Biochemist: The target is V-type proton ATPase subunit F: MAANRTLISVIGDEDTITGLLLAGIGHINEQQKKNFLIVDSKTQVSTIEAAFQEYTERKDIAILLINQHIAEKIRPTVDKYQQAFPALLEIPSKDHPYDPSKDSILKRVQKLSGD

The starting binder is: SLMDEARAVARRMGERGNPLGPRLFAAYPFALDIMSRYPVGSEEDRRERRRAQEAQELLFLEALRKIEAADQ

Structure prediction before any mutation:
Amino acid sequence: MAANRTLISVIGDEDTITGLLLAGIGHINEQQKKNFLIVDSKTQVSTIEAAFQEYTERKDIAILLINQHIAEKIRPTVDKYQQAFPALLEIPSKDHPYDPSKDSILKRVQKLSGD
Amino acid sequence: SLMDEARAVARRMGERGNPLGPRLFAAYPFALDIMSRYPVGSEEDRRERRRAQEAQELLFLEALRKIEAADQ
Repeated sequence: MAANRTLISVIGDEDTITGLLLAGIGHINEQQKKNFLIVDSKTQVSTIEAAFQEYTERKDIAILLINQHIAEKIRPTVDKYQQAFPALLEIPSKDHPYDPSKDSILKRVQKLSGD
Repeated sequence: SLMDEARAVARRMGERGNPLGPRLFAAYPFALDIMSRYPVGSEEDRRERRRAQEAQELLFLEALRKIEAADQ
């Protein structure tokens, strides 16, 4: 199922996406189809929803990274997400630290891992 | 540690021809530490930061394991 999943997607603010590209996530599709969405104060929630739906429905993406403060704008959609692939990771941004209490995937993983 | 386990998974993925492991492991620390530069505050703030980091490391490790398993 994941054999053809070679891409990483990101939904995040400009600082987050810039940092990830500089750190080596430079294989984000530069050719024809964007694998990322830069979210700023002008970005509509519907645009964020559409990108999330597109990236989670694509069969060539292995993992989707999303700033948690942006995930909060579409929290019902993020919390309903149950597909095995792409993997979904909520990440902090420069001004928005990660809050584990808001991450529903963490609760499922902690039950399984027995930490 | 969780990151030691994540390093091992990522290395194994790279040895088997999947570059996502090495790429994610090289880049993900920016998401865990560097982008979360919380000002130094109380002892509770330091404890919360440590707890949050451990949670992110666990999720990162589980994501790598899931991708590796599907790579078979």

Structural biologist: Every structure and binding outcome here is computed, not measured.

Biochemist: What does the first step, p.Tyr28Leu in binder helix 2, do?

Structural biologist: It is predicted to be deleterious, so the starting binder remains the working design. Tyrosine grazes target Ile91, while the smaller leucine makes no lasting contact. The binder gains contacts around target Thr6 but loses those with Pro92 and Val109.

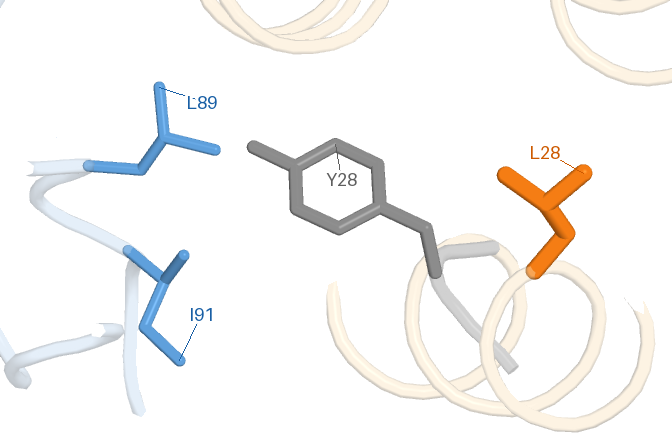
Binder swap p.Tyr28Leu near target Leu89 and Ile91, with the old side chain gray, the new one orange and target residues blue. Dashes in these pictures mark polar contacts in a single prediction; the text goes by what most predictions agree on, which may be fewer bonds.

Biochemist: And p.Arg23Val, in the same helix?

Structural biologist: Computed binding goes down. Arginine brushes target Ile25, and valine only skims Ile8, Gly24 and Ile25, so the contacts offer little explanation.

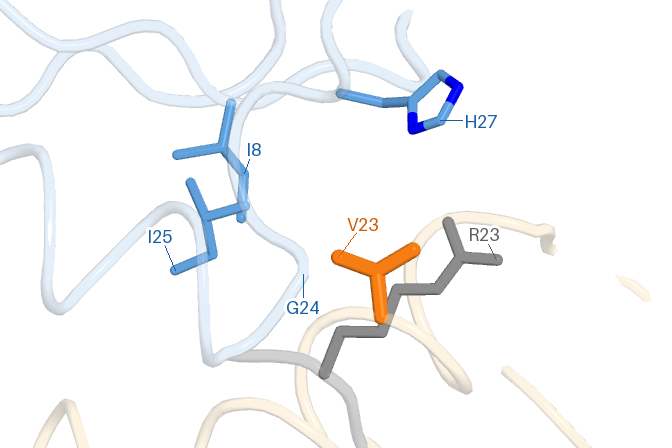
p.Arg23Val beside target Ile8, Gly24 and Ile25.

Biochemist: What about p.Leu20Val in helix 2, with p.Leu58Ser, p.Leu59Gln and p.Ala70Leu in helix 3?

Structural biologist: They come out far behind, with no reliable bound arrangement predicted. Binder Leu58 and Leu59 normally cover the target's greasy Ile105, Leu106 and Val109 patch. Polar replacements probably suit it poorly, though the other swaps also alter contact residues.

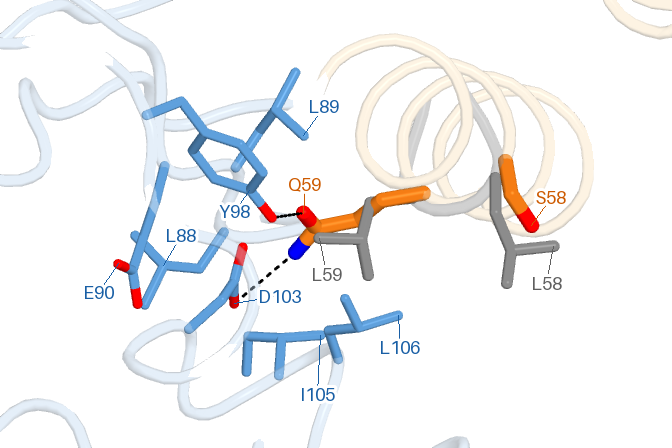
p.Leu59Gln and p.Leu58Ser near target Leu89, Ile105 and Leu106.

Biochemist: How does p.Phe30His fare in helix 2?

Structural biologist: It is predicted to diminish binding. Both rings rest against target Ala23, but the more polar histidine may suit that methyl group less well.

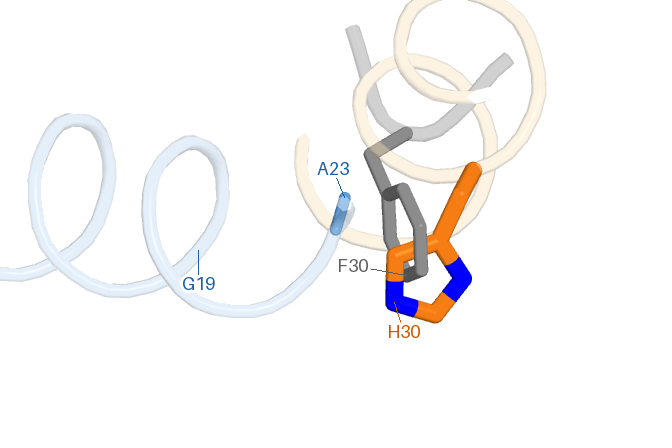
p.Phe30His beside target Gly19 and Ala23.

Biochemist: Suppose we combine p.Leu24Phe, p.Phe30Tyr, p.Ser36Val and p.Leu58Ala?

Structural biologist: The set falls behind in the prediction. Binder Phe24 adds target Leu89 to its Ile8 and Ile63 contacts, Tyr30 keeps Ala23, and position 36 stays off the interface. The binder's shortened Ala58 loses target Val109, one possible cost.

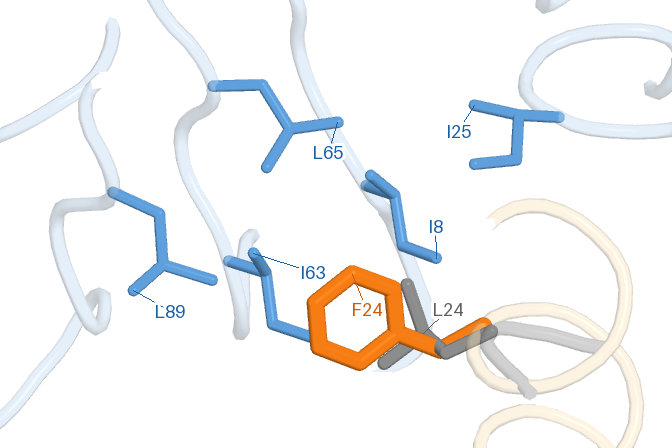
p.Leu24Phe among target Ile8, Ile63 and Leu89.

Biochemist: What about reversing a charge in helix 3 with p.Arg51Glu?

Structural biologist: Computed binding goes up, and this becomes the working design. Neither side chain holds a target contact, so the effect is presumably indirect. Binder Leu32 and Ile34 now reach target Ile91 and Tyr98, and binder Arg37 hydrogen-bonds to the target's Pro92 backbone.

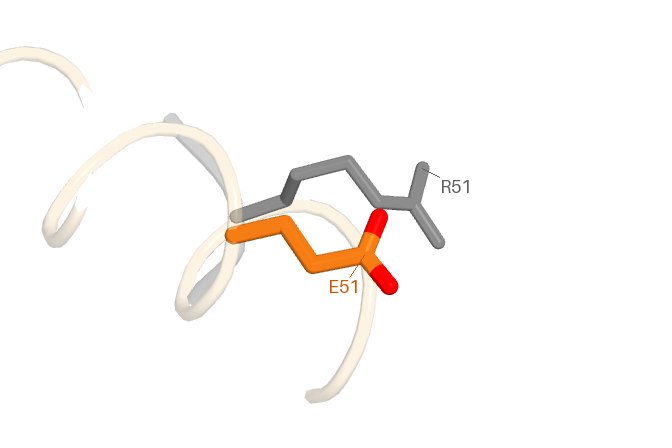
p.Arg51Glu, with no target residue close enough to draw.

Biochemist: Then p.Glu62Leu, further along that helix?

Structural biologist: It is predicted to be neutral and is not kept. Either side chain lies against target Val109. Leucine is greasier, but the binder loses backbone hydrogen bonds to target Glu90 and Pro92, perhaps offsetting that.

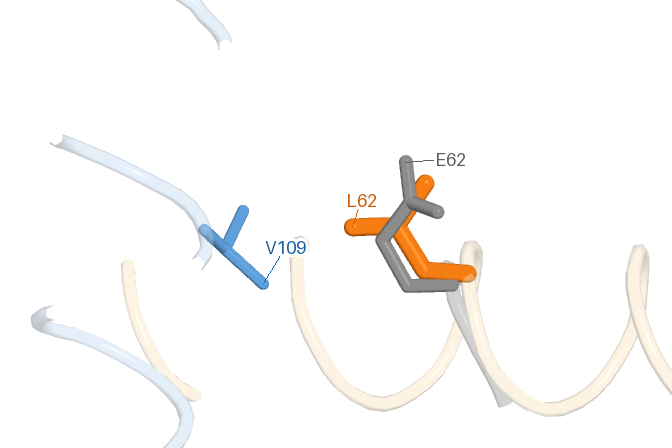
p.Glu62Leu beside target Val109.

Biochemist: And p.Ile67Leu, also in helix 3?

Structural biologist: Computed binding drops sharply. Leucine actually sits closer against target Ile63 and Phe85, yet the contacts recently gained by binder Leu32, Ile34 and Arg37 disappear. The different branching may shift how the helices settle.

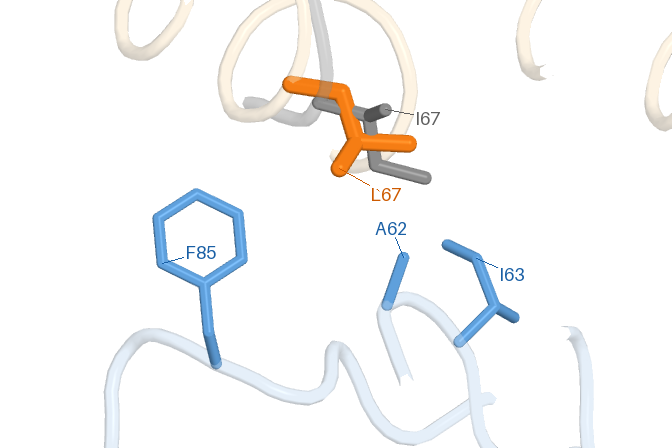
p.Ile67Leu near target Ala62, Ile63 and Phe85.

Biochemist: What happens with p.Arg23Gln, p.Tyr28Leu and p.Pro29Val in helix 2, plus p.Asp71Ser in helix 3?

Structural biologist: They come out far ahead in the prediction, and all four enter the working design. Binder Gln23 only skims the target, and the other three make no lasting contact. However, binder Phe30 moves from target Ala23 onto Thr16 and Leu20. Removing a proline may let helix 2 reseat, but no single swap can take the credit, and p.Tyr28Leu alone was unfavorable earlier.

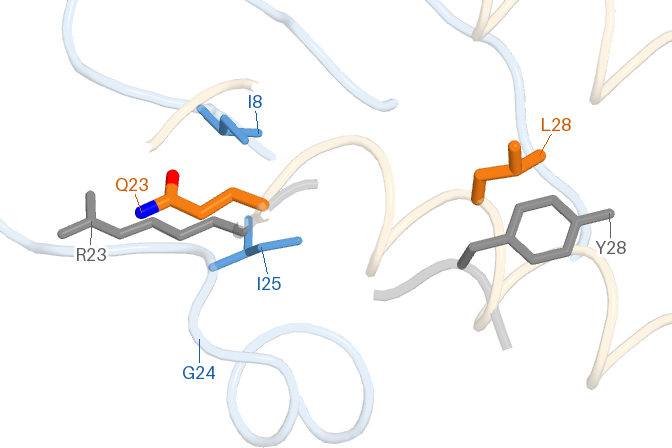
p.Arg23Gln and p.Tyr28Leu, with target Ile8, Gly24 and Ile25.

Biochemist: Does p.Ala55Ser in helix 3 matter?

Structural biologist: Computed binding holds level, so alanine stays. Both small residues fit against target Pro100 and Leu106, suggesting room for a hydroxyl.

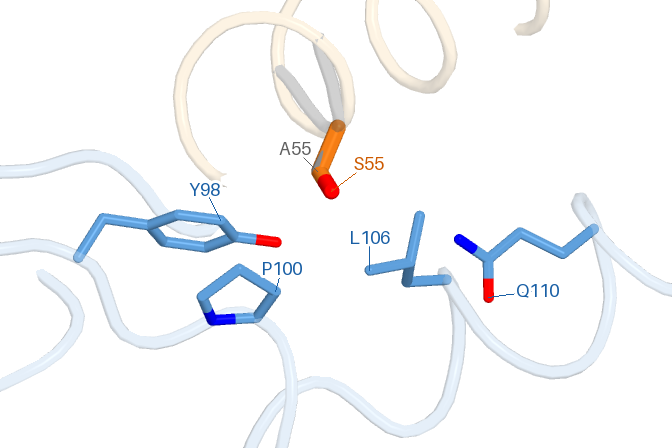
p.Ala55Ser beside target Pro100 and Leu106.

Biochemist: How about p.Gln23Arg, p.Ala31Ser, p.Gln56Asn and p.Leu59Lys together?

Structural biologist: They are predicted to be deleterious. Binder Lys59 gains hydrogen bonds and a salt bridge to target Asp103, but abandons Ile105, Leu106 and Val109. The shorter binder Asn56 loses the hydrogen bond to the target's Glu90 backbone. The new polar contacts may not repay those losses.

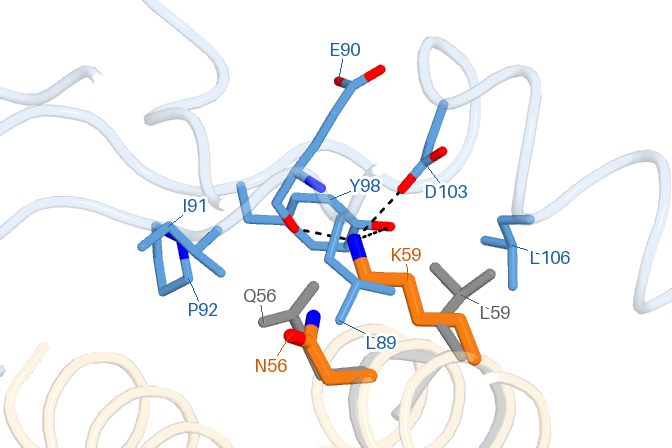
p.Leu59Lys and p.Gln56Asn near target Glu90, Asp103 and Leu106.

Biochemist: And p.Tyr38Phe in the loop, with p.Ala52Val, p.Glu62Arg and p.Lys66Met in helix 3?

Structural biologist: The prediction is about even, so none is kept. Binder Phe38 and Met66 give up hydrogen bonds to the target's Ser93 and Ala84 backbones. Broader packing may compensate: Phe38 spreads along target Lys94 to Pro97, and binder Val52 adds target Tyr98.

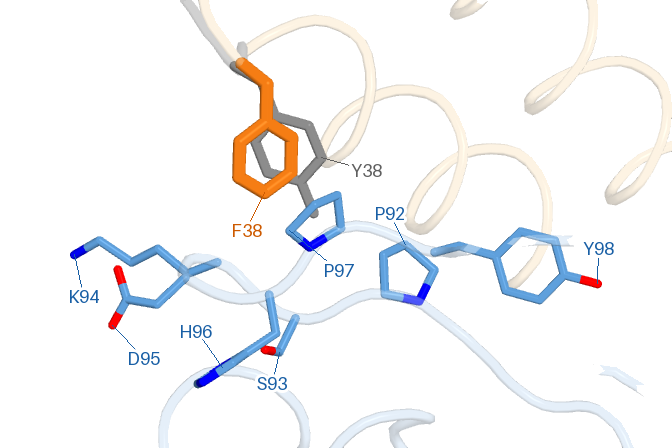
p.Tyr38Phe along target Ser93 to Pro97.

Biochemist: What of p.Ala27Ser, p.Phe30Leu, p.Met35Pro and p.Lys66Arg?

Structural biologist: They are predicted to diminish binding greatly. Binder Leu30 keeps target Leu20 but loses Thr16 and Gly19. Binder Pro35 leaves target Pro92 and, lacking a backbone NH, may distort helix 2. That could explain why binder Tyr38 also loses its hold.

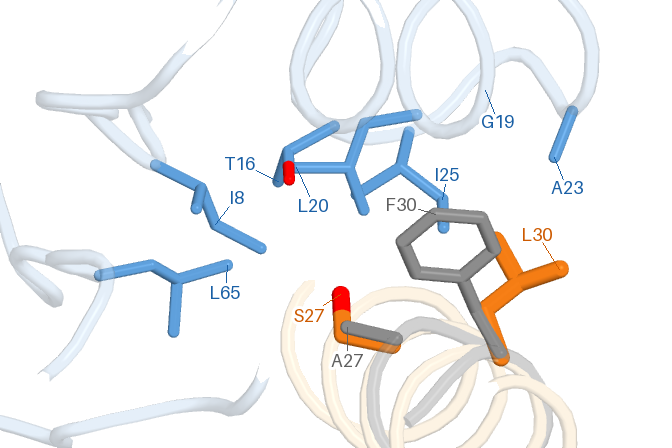
p.Phe30Leu and p.Ala27Ser near target Thr16, Leu20 and Ile25.

Biochemist: Next, p.Leu24Phe, p.Ala26Arg, p.Tyr38Trp and p.Leu58Phe?

Structural biologist: Computed binding declines. Binder Arg26 gains a hydrogen bond to the target's Ala23 backbone, but binder Trp38 loses the one to Ser93. Binder Phe58 reaches target Leu106 while binder Ala55 and Ala63 lose contacts, so the larger rings may disturb helix 3's fit.

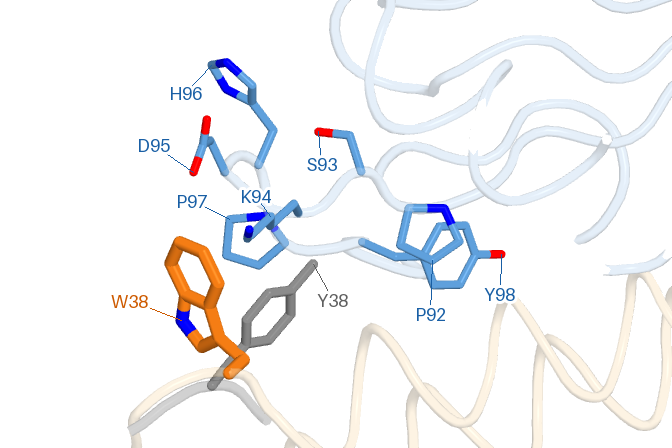
p.Tyr38Trp beside target Ser93 and Pro97.

Biochemist: What do p.Ala26Tyr, p.Ile34Leu, p.Gln56Lys and p.Leu58Lys do?

Structural biologist: They land far behind in the prediction. Binder Lys56 forms a salt bridge with target Asp103, and both helix 2 swaps add packing. But binder Lys58 leaves target Val109, and binder Tyr38, Ala55 and Ala63 shed contacts. A charge probably suits that hydrophobic patch poorly.

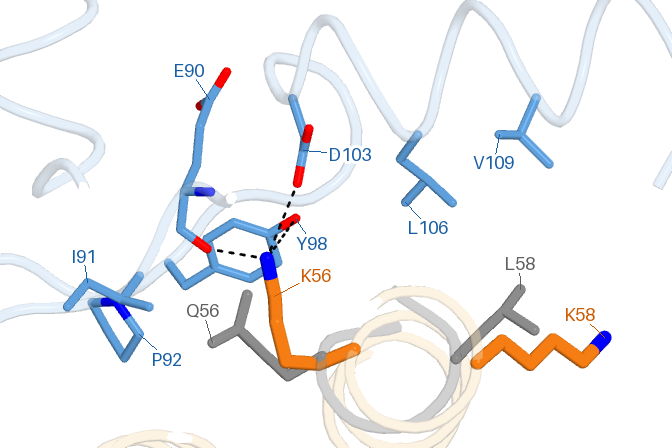
p.Gln56Lys and p.Leu58Lys near target Asp103 and Val109.

Biochemist: And p.Gln23Val by itself?

Structural biologist: It is predicted to be neutral, and glutamine stays. Valine nestles against target Ile8, Ile25 and Ile28, while binder Leu20 loses target Ala62, possibly an even trade.

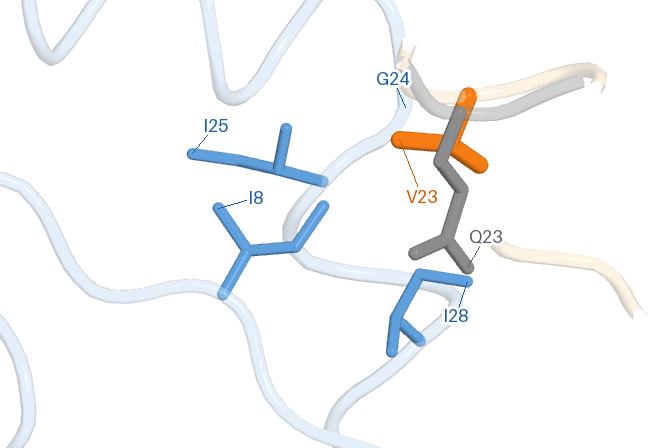
p.Gln23Val among target Ile8, Ile25 and Ile28.

Biochemist: What about p.Ala31Tyr in helix 2?

Structural biologist: Computed binding goes down. Tyrosine keeps target Pro92 and adds Leu20 and Ile91, but binder Phe30 loses target Thr16 and Leu20. The new ring seems to displace its neighbor.

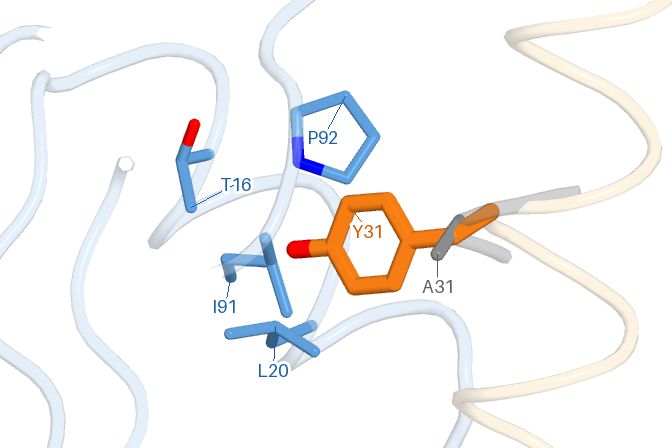
p.Ala31Tyr near target Leu20, Ile91 and Pro92.

Biochemist: Which design is best overall?

Structural biologist: The one carrying p.Arg23Gln, p.Tyr28Leu, p.Pro29Val, p.Arg51Glu and p.Asp71Ser. It is predicted to bind far better than the start, with a confidently modelled interface: SLMDEARAVARRMGERGNPLGPQLFAALVFALDIMSRYPVGSEEDRRERREAQEAQELLFLEALRKIEAASQ

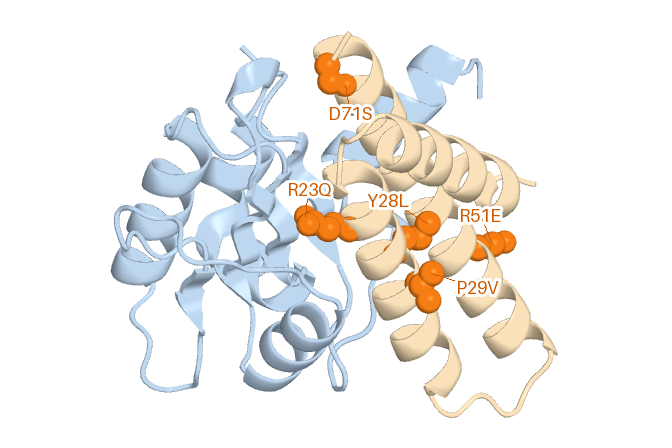
The final complex, target pale blue and binder pale orange, with side chains that differ from the start as orange spheres.

Biochemist: So what does this target want from a binder?

Structural biologist: The predictions favor a largely hydrophobic face across two helices. On helix 2, binder Leu20 and Leu24 cover target Ile8, Ile63 and Leu89, Phe30 supplies a nonpolar ring against target Thr16 and Leu20, and a small residue at 31 meets target Pro92. On helix 3, binder Leu58 and Leu59 cover the patch around target Val109, Phe60 meets target Leu89 and Ile91, and position 67 prefers isoleucine to leucine. Binder Tyr38, Gln56 and Lys66 hydrogen-bond to the target's backbone, though 38 and 66 tolerate nonpolar replacements in one combination.

The predictions disfavor histidine at 30, tyrosine at 31, and combinations putting polar residues at 58 or 59 or proline at 35, even when a salt bridge appears. They also favor attention to positions with little direct contact, where all five retained swaps lie.